Nanobody mutations at the surface of a SpoVT-AbrB domain protein

The target was a SpoVT-AbrB domain-containing protein from Bacillaceae. Its site centred on strand residues Asn49 to Ser53 and Leu60, bordered by Arg107 and Ile108, helical residues Glu86, Leu87 and Tyr90, and loops carrying Val10, Asn54, His66 and Asp70.

Target sequence: MYTKNYSVPVELNKAIDMIIECTVSTRFTVRIPKLIREILSISPGDLVNVGFSNNQEALLISKAIHDTIDNKIIVSKSNIITIPVELRRYLNIKRGDQFKIYNINNRIMVLMKKK

Starting nanobody: EVQLLESGGGLVQAGDSLRLSCAASGRTSSVAAMGWFRQAPGKEREFVAAISLIFGSTYYADSVKGRFTISRDNAKNTVYLQMNSLKPEDTAIYYCAATNISVPGVLYEAEFYNYWGQGTQVTVSS

Co-folded model of the target and the binder:
């Protein structure tokens, strides 16, 4: 539709508040809530990518659908994932931290740390 | 907001090298990753390469692996795409893009990039 080749500000789809919380375990894991698993089509044994958002200080999780060489995280039989050490340190995630959960484009689960 | 400005495009012969630059300005502290996409005439825009600005991880389309290298100059808020062994098939408009999120796998997808440059033409003749 658009014919120009110059920068156009495009906002990323806003994160939708799922009105759900989760807590970081003593082993630095989080359980993916059922509603989120349904939206993202995540089941035990699936691979996920784990990343971050700078402007939100948020942990991000998405189902791995591209063949990449980066490490992926396996969803356990109990629907649990382990937070990678580098992300845990970067986001200063501590055991027992509580997160509010948001959804971007039905593709990304966003964990924003509660205060 | 973030503004992106590409430079370094041009006309070269097959086998030549070019280096593209993308200068970022504005509220760049919120940017988590930057990448390059390209669009040839009559084709869909496709992913070329991306770099995580915090951890330095790099990601490449299979068609450019081993020939292209993405890098960053932290002091200048500039990302580079070194393109070696250029082929006529690399002819396209190259777009710099930036995003507030860095999740492996989604960096391959244009829909997750917030900010776009206006593009720089690369033409590779036989």
């Amino acid at each position: 539709m658009y014919t120009k080749n110059y920068s156009v500000p495009v906002e990323l789809n806003k994160a939708i508040d799922m009105i759900i919380e989760c807590t970081v375990s003593t082993r630095f894991t989080v359980r993916i809530p059922k509603l989120i698993r349904e939206i993202l089509s995540i089941s035990p044994g699936d691979l996920v990518n784990v990343g971050f958002s700078n402007n939100q200080e948020a942990l991000l999780i998405s189902k791995a659908i591209h063949d990449t060489i980066d490490n992926k995280i396996i969803v356990s039989k109990s629907n649990i994932i382990t937070i990678p050490v580098e992300l845990r340190r970067y986001l200063n995630i501590k055991r027992g931290d509580q997160f509010k959960i948001y959804n971007i484009n039905n593709r990304i689960m966003v964990l924003m740390k509660k205060k | 907001e973030v503004q992106l400005l590409e430079s370094g495009g041009g006309l070269v012969q097959a086998g030549d090298s070019l280096r593209l630059s993308c200068a970022a300005s504005g509220r760049t502290s919120s940017v988590a990753a930057m990448g390059w996409f390209r669009q040839a005439p009559g084709k869909e825009r496709e992913f070329v390469a991306a770099i995580s600005l915090i951890f330095g991880s790099t990601y490449y389309a299979d068609s450019v692996k081993g020939r292209f290298t993405i890098s960053r100059d932290n002091a200048k808020n500039t990302v580079y795409l070194q393109m070696n062994s250029l082929k006529p098939e690399d002819t396209a408009i190259y777009y710099c893009a930036a995003t507030n999120i860095s999740v492996p796998g989604v960096l391959y997808e244009a829909e997750f990039y917030n900010y776009w440059g206006q593009g720089t033409q690369v033409t590779v003749s036989s």

Numbering ran sequentially along each chain, without an antibody scheme, and all mutations were in the nanobody. Every structure, and every gain, loss or lack of change, was a computed estimate rather than a measurement.

1. The mutant S30T, A32L, F55L, P104V scored far below the starting design. No reliable pose emerged. In CDR2, Phe55 had rested against target Phe52, Glu86, Leu87 and Tyr90, a largely hydrophobic patch that leucine might fill less well, although the other mutations also altered contacting residues.

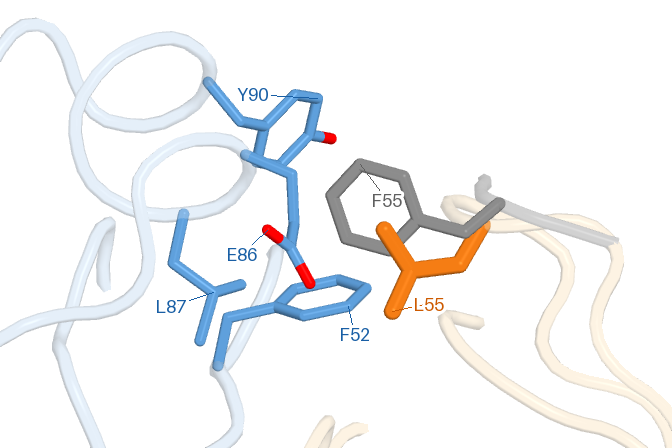
F55L is overlaid on the earlier pose beside target Phe52, Glu86, Leu87 and Tyr90, with the old side chain gray, the new orange and the target blue. In every panel, a dashed line is a polar contact in that particular model; the text counts only contacts that most of the models share.

2. With N100Q and I101Q, the predicted effect was strongly negative. The binding mode became uncertain. In CDR3, Asn100 had formed a backbone hydrogen bond with target Asn54, while Ile101 lay against target Leu12, Ser53 and Leu60. A polar glutamine plausibly suited those leucines poorly.

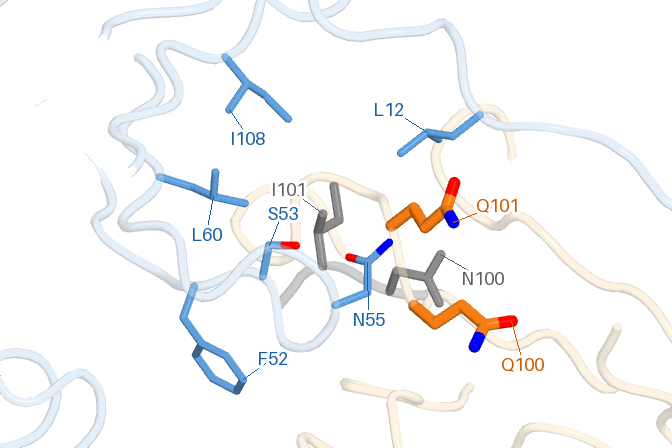
I101Q and N100Q are overlaid on the earlier pose near target Leu12, Ser53, Asn55 and Leu60.

3. Combining F55I and N114K made the nanobody much less likely to bind, by the model. It could not be placed with confidence. Asn114 had bonded to target Val10 through its backbone, which lysine could in principle also do, so suspicion again fell on the lost aromatic ring at nanobody position 55.

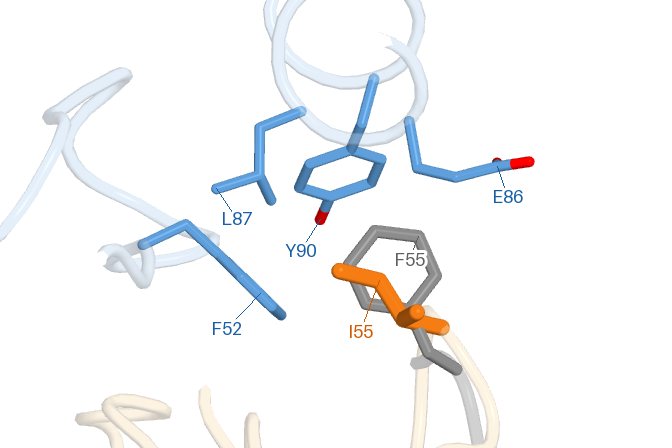
F55I is shown with target Phe52, Glu86, Leu87 and Tyr90.

4. The mutant I54R, I101D, E109D, N114D underperformed heavily in silico. No dependable complex was obtained. Charges replaced Ile54, which had touched target Phe52 and Tyr90, and Ile101, probably at a cost in both hydrophobic settings. Shortening Glu109 may also have strained its hydrogen bond to target His66 and salt bridge to target Arg107.

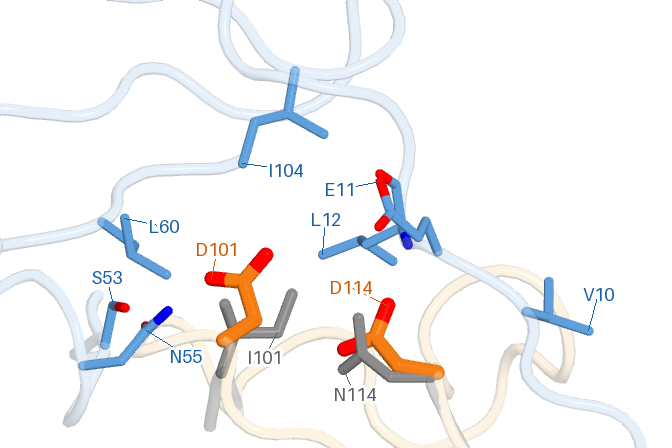
I101D and N114D are overlaid on the earlier pose near target Val10, Glu11, Leu12 and Leu60.

5. Under S102L, V103D, P104K and G105R, the modelled interface deteriorated sharply. The pose was unresolved. Ser102 had paired its backbone with target Phe52, and Val103 had covered target Asn49, Gly51 and Leu60. Added bulk and charge were probably hard to accommodate so close to the target strand.

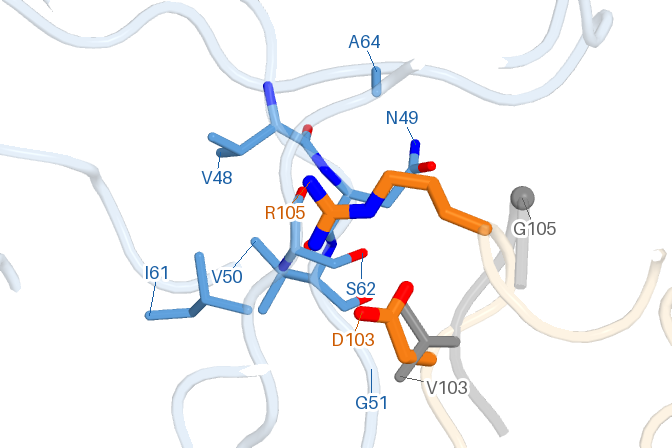
V103D and G105R are overlaid on the earlier pose near target Asn49, Val50, Gly51 and Ser62.

6. The mutant V31I, S52D, I101L, V103L scored about level with the starting design. Ile31 kept the backbone bond to target Asn54, and Asp52 made no lasting contact. Leu103 exchanged target Gly51 for Val50 and Ile108, but Leu101 lost target Leu12 and Phe55 lost target Tyr90. Gains and losses may have cancelled, and the mutations were not retained.

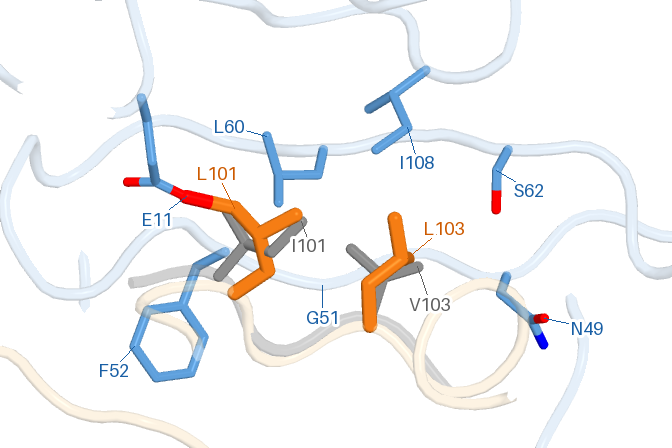
V103L and I101L are shown with target Asn49, Gly51, Leu60 and Ile108.

7. For S52T with I54V, the predicted effect was negative. Val54 still reached target Phe52 and Tyr90, whereas Thr52 lost serine's faint contact with target Phe52. Ala32 also parted from that ring, and Asn100 from target Asn55. Despite small gains elsewhere, these conservative mutations may have loosened the fit.

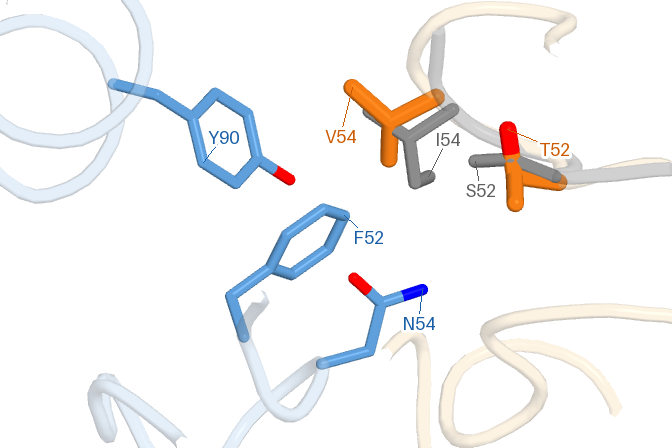
I54V and S52T are shown with target Phe52, Asn54 and Tyr90.

8. The mutant S29L, S102R, P104Y, F112I fell far below the starting design in silico. Its placement was unreliable. Large side chains replaced Ser102, beside target Phe52, and Pro104, beside target Asn49 and Asp70, and may have crowded the strand pairing. Phe112, which had met target Leu12, Arg107 and Ile108, lost its ring at the same time.

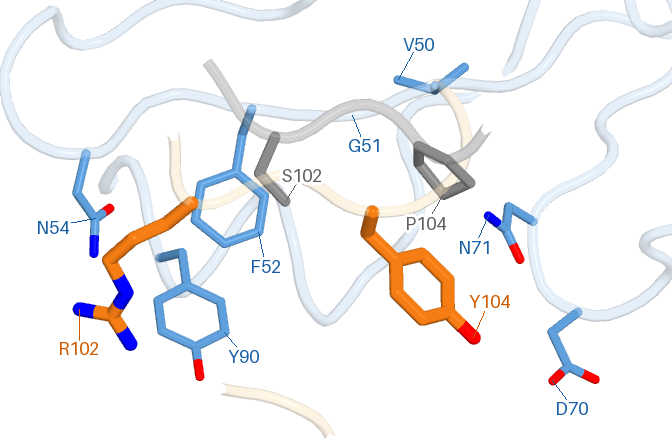
P104Y and S102R are shown with target Gly51, Phe52, Asp70 and Tyr90.

9. Together, V103L, P104G, A110R and F112G outperformed the starting design in silico. The pose shifted, with Leu103 against target Asn49, Val50, Leu60 and Ile108, and Glu111 newly against target Val8. Both glycines gave up most of their predecessors' contacts, and Arg110 only grazed target Asn5. Since V103L had also appeared in neutral mutant 6, a more flexible loop may have helped the leucine settle. This became the working design.

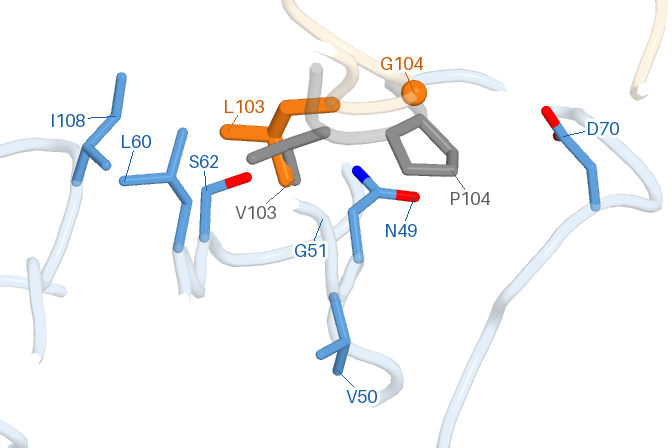
V103L and P104G are shown with target Asn49, Val50, Leu60, Asp70 and Ile108.

10. Adding I101L and R110N produced a mutant that scored below the working design. Leu101 met the same target residues as isoleucine, namely Val10, Ser53 and Leu60, while Asn110 made no steady contact. Val31 lost its backbone bond to target Asn54 and Glu111 left target Val8, suggesting a subtle change in seating.

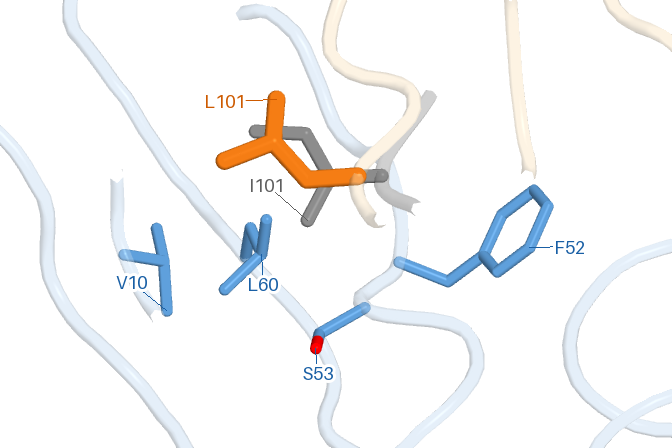
I101L is shown with target Val10, Phe52, Ser53 and Leu60.

11. The modelled interface deteriorated with I101L, G104P, V106L and G112F. Pro104 recovered target Asn49 and Asp70, Leu101 traded target Val10 for Leu12, and both Leu106 and Phe112 reached target Ile108. Ala32 lost target Asn54 and Glu111 lost target Val8, but the contacts did not clearly explain the decline. Proline may have stiffened the loop unfavorably.

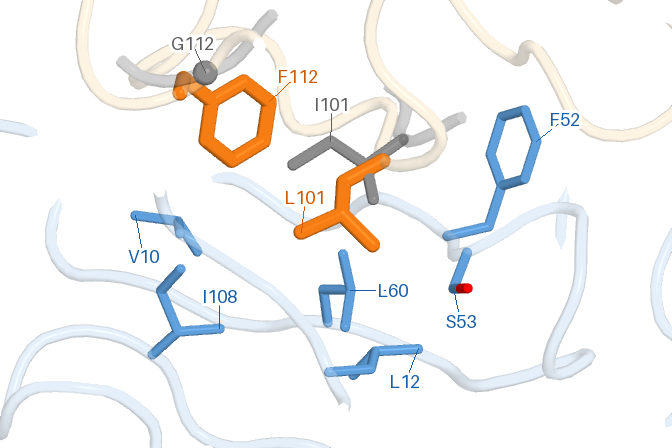
I101L and G112F are shown with target Val10, Leu12, Leu60 and Ile108.

12. S52D and Y108I made the nanobody more likely to bind, by the model. Asp52 now lay against target Phe52, which it had not done in mutant 6. Nanobody Ile108 gave up tyrosine's contacts with target His66 and Thr68, while Gly105 gained a backbone bond to target Arg107 and Tyr59 met target Ile69. Removing the bulky ring may have let CDR3 resettle. Both mutations entered the working design.

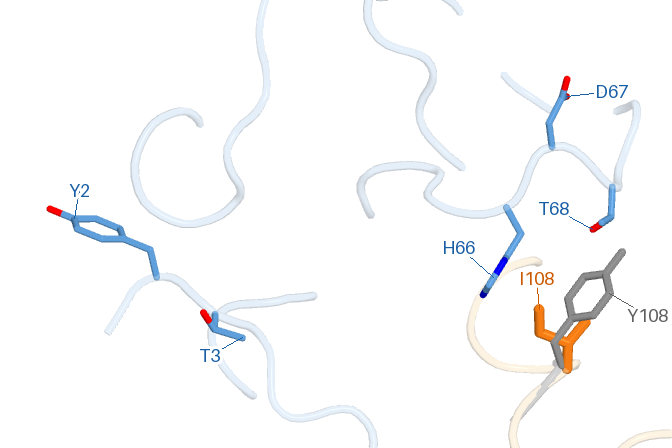
Y108I is shown with target His66, Asp67 and Thr68.

13. The predicted effect of T99S, I101G, V106L and G112F was positive. The pose shifted again. Ser99 stayed off the target, and Gly101 shed most of isoleucine's packing on target Val10, Leu12, Ser53 and Leu60, while Leu106 and Phe112 gathered on target Ile108. Gly105 moved its backbone bond to target Asp70, Tyr59 returned to that residue, and Glu109 regained its hydrogen bond to target His66. V106L and G112F had also featured in mutant 11, so their value probably depended on context, perhaps the glycines at 101 and 104. All these mutations were carried forward.

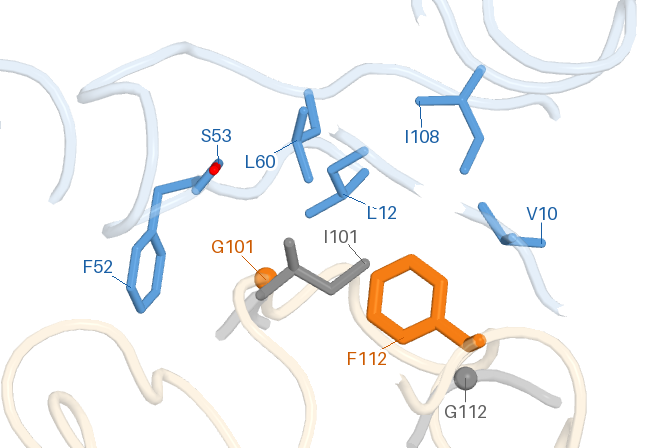
I101G and G112F are shown with target Val10, Leu12, Ser53, Leu60 and Ile108.

14. The mutant A32G, Y59S, N100D, S102D underperformed the working design by a wide margin in silico. No trustworthy pose remained. Truncating Ala32 and Tyr59 removed side chains that had touched target Phe52 and Asp70, respectively. The aspartates put charge where the nanobody backbone paired with target Asn54 and Phe52, possibly disturbing that pairing.

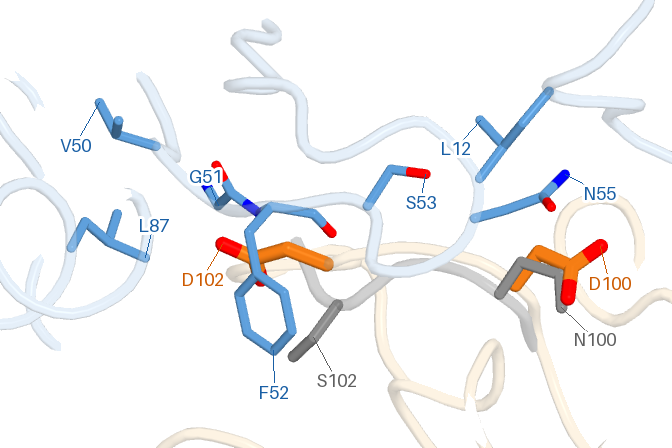
S102D and N100D are overlaid on the earlier pose near target Gly51, Phe52, Ser53 and Asn55.

15. With I54R, L103F, G104P and I108R, the nanobody scored far below the working design. The model settled on no clear arrangement. Arginines replaced Ile54, beside target Phe52 and Tyr90, and nanobody Ile108, which by then touched target His66. Phenylalanine may have overfilled the space by target Val50 and Leu60, and proline again constrained the loop. No single cause could be isolated.

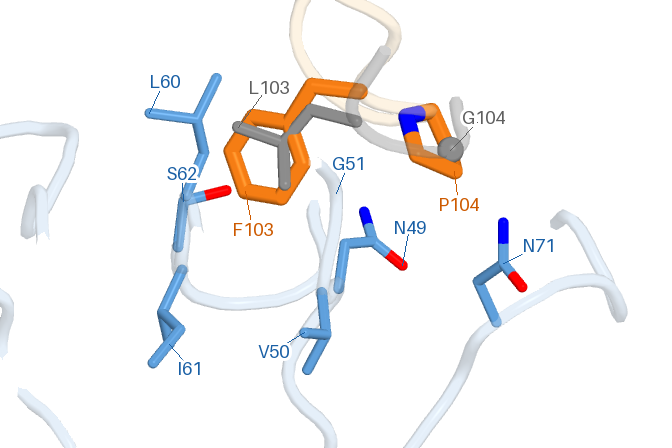
L103F and G104P are shown with target Asn49, Val50, Gly51 and Leu60.

Mutant 13 was the best design overall, scoring far above the start with a confidently predicted interface. It carried S52D, T99S, I101G, V103L, P104G, V106L, Y108I and A110R, with Phe112 restored.

Final nanobody: EVQLLESGGGLVQAGDSLRLSCAASGRTSSVAAMGWFRQAPGKEREFVAAIDLIFGSTYYADSVKGRFTISRDNAKNTVYLQMNSLKPEDTAIYYCAASNGSLGGLLIEREFYNYWGQGTQVTVSS

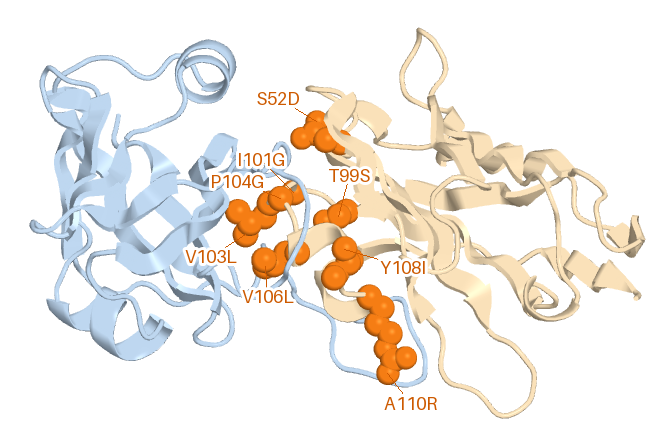
The final complex is shown with the target pale blue, the nanobody pale orange and side chains differing from the start as orange spheres.

Because mutations always came in groups, the preferences of individual positions remained inferences. The predictions favored a nanobody that paired its backbone with target Asn54 and Phe52 through Asn100 and a small Ser102, supported by the Val31 backbone. They also favored hydrophobic cover on both sides of this pairing: Ile54 and aromatic Phe55 over target Phe52 and Tyr90, Leu103 against target Val50 and Leu60, and Leu103, Leu106 and Phe112 around target Ile108. At the polar rim, the preferred design used Glu109 to engage target His66 and Arg107, with Tyr59 and the Gly105 backbone at target Asp70.

Glycines at nanobody positions 101 and 104 and isoleucine at 108 accompanied improvements, suggesting that room for CDR3 to settle mattered more than bulk. The predictions argued against mutants with arginine at 54, an aliphatic residue at 55, glutamine or aspartate at 100 or 101, larger side chains at 102 or 104, or aspartate or phenylalanine at 103.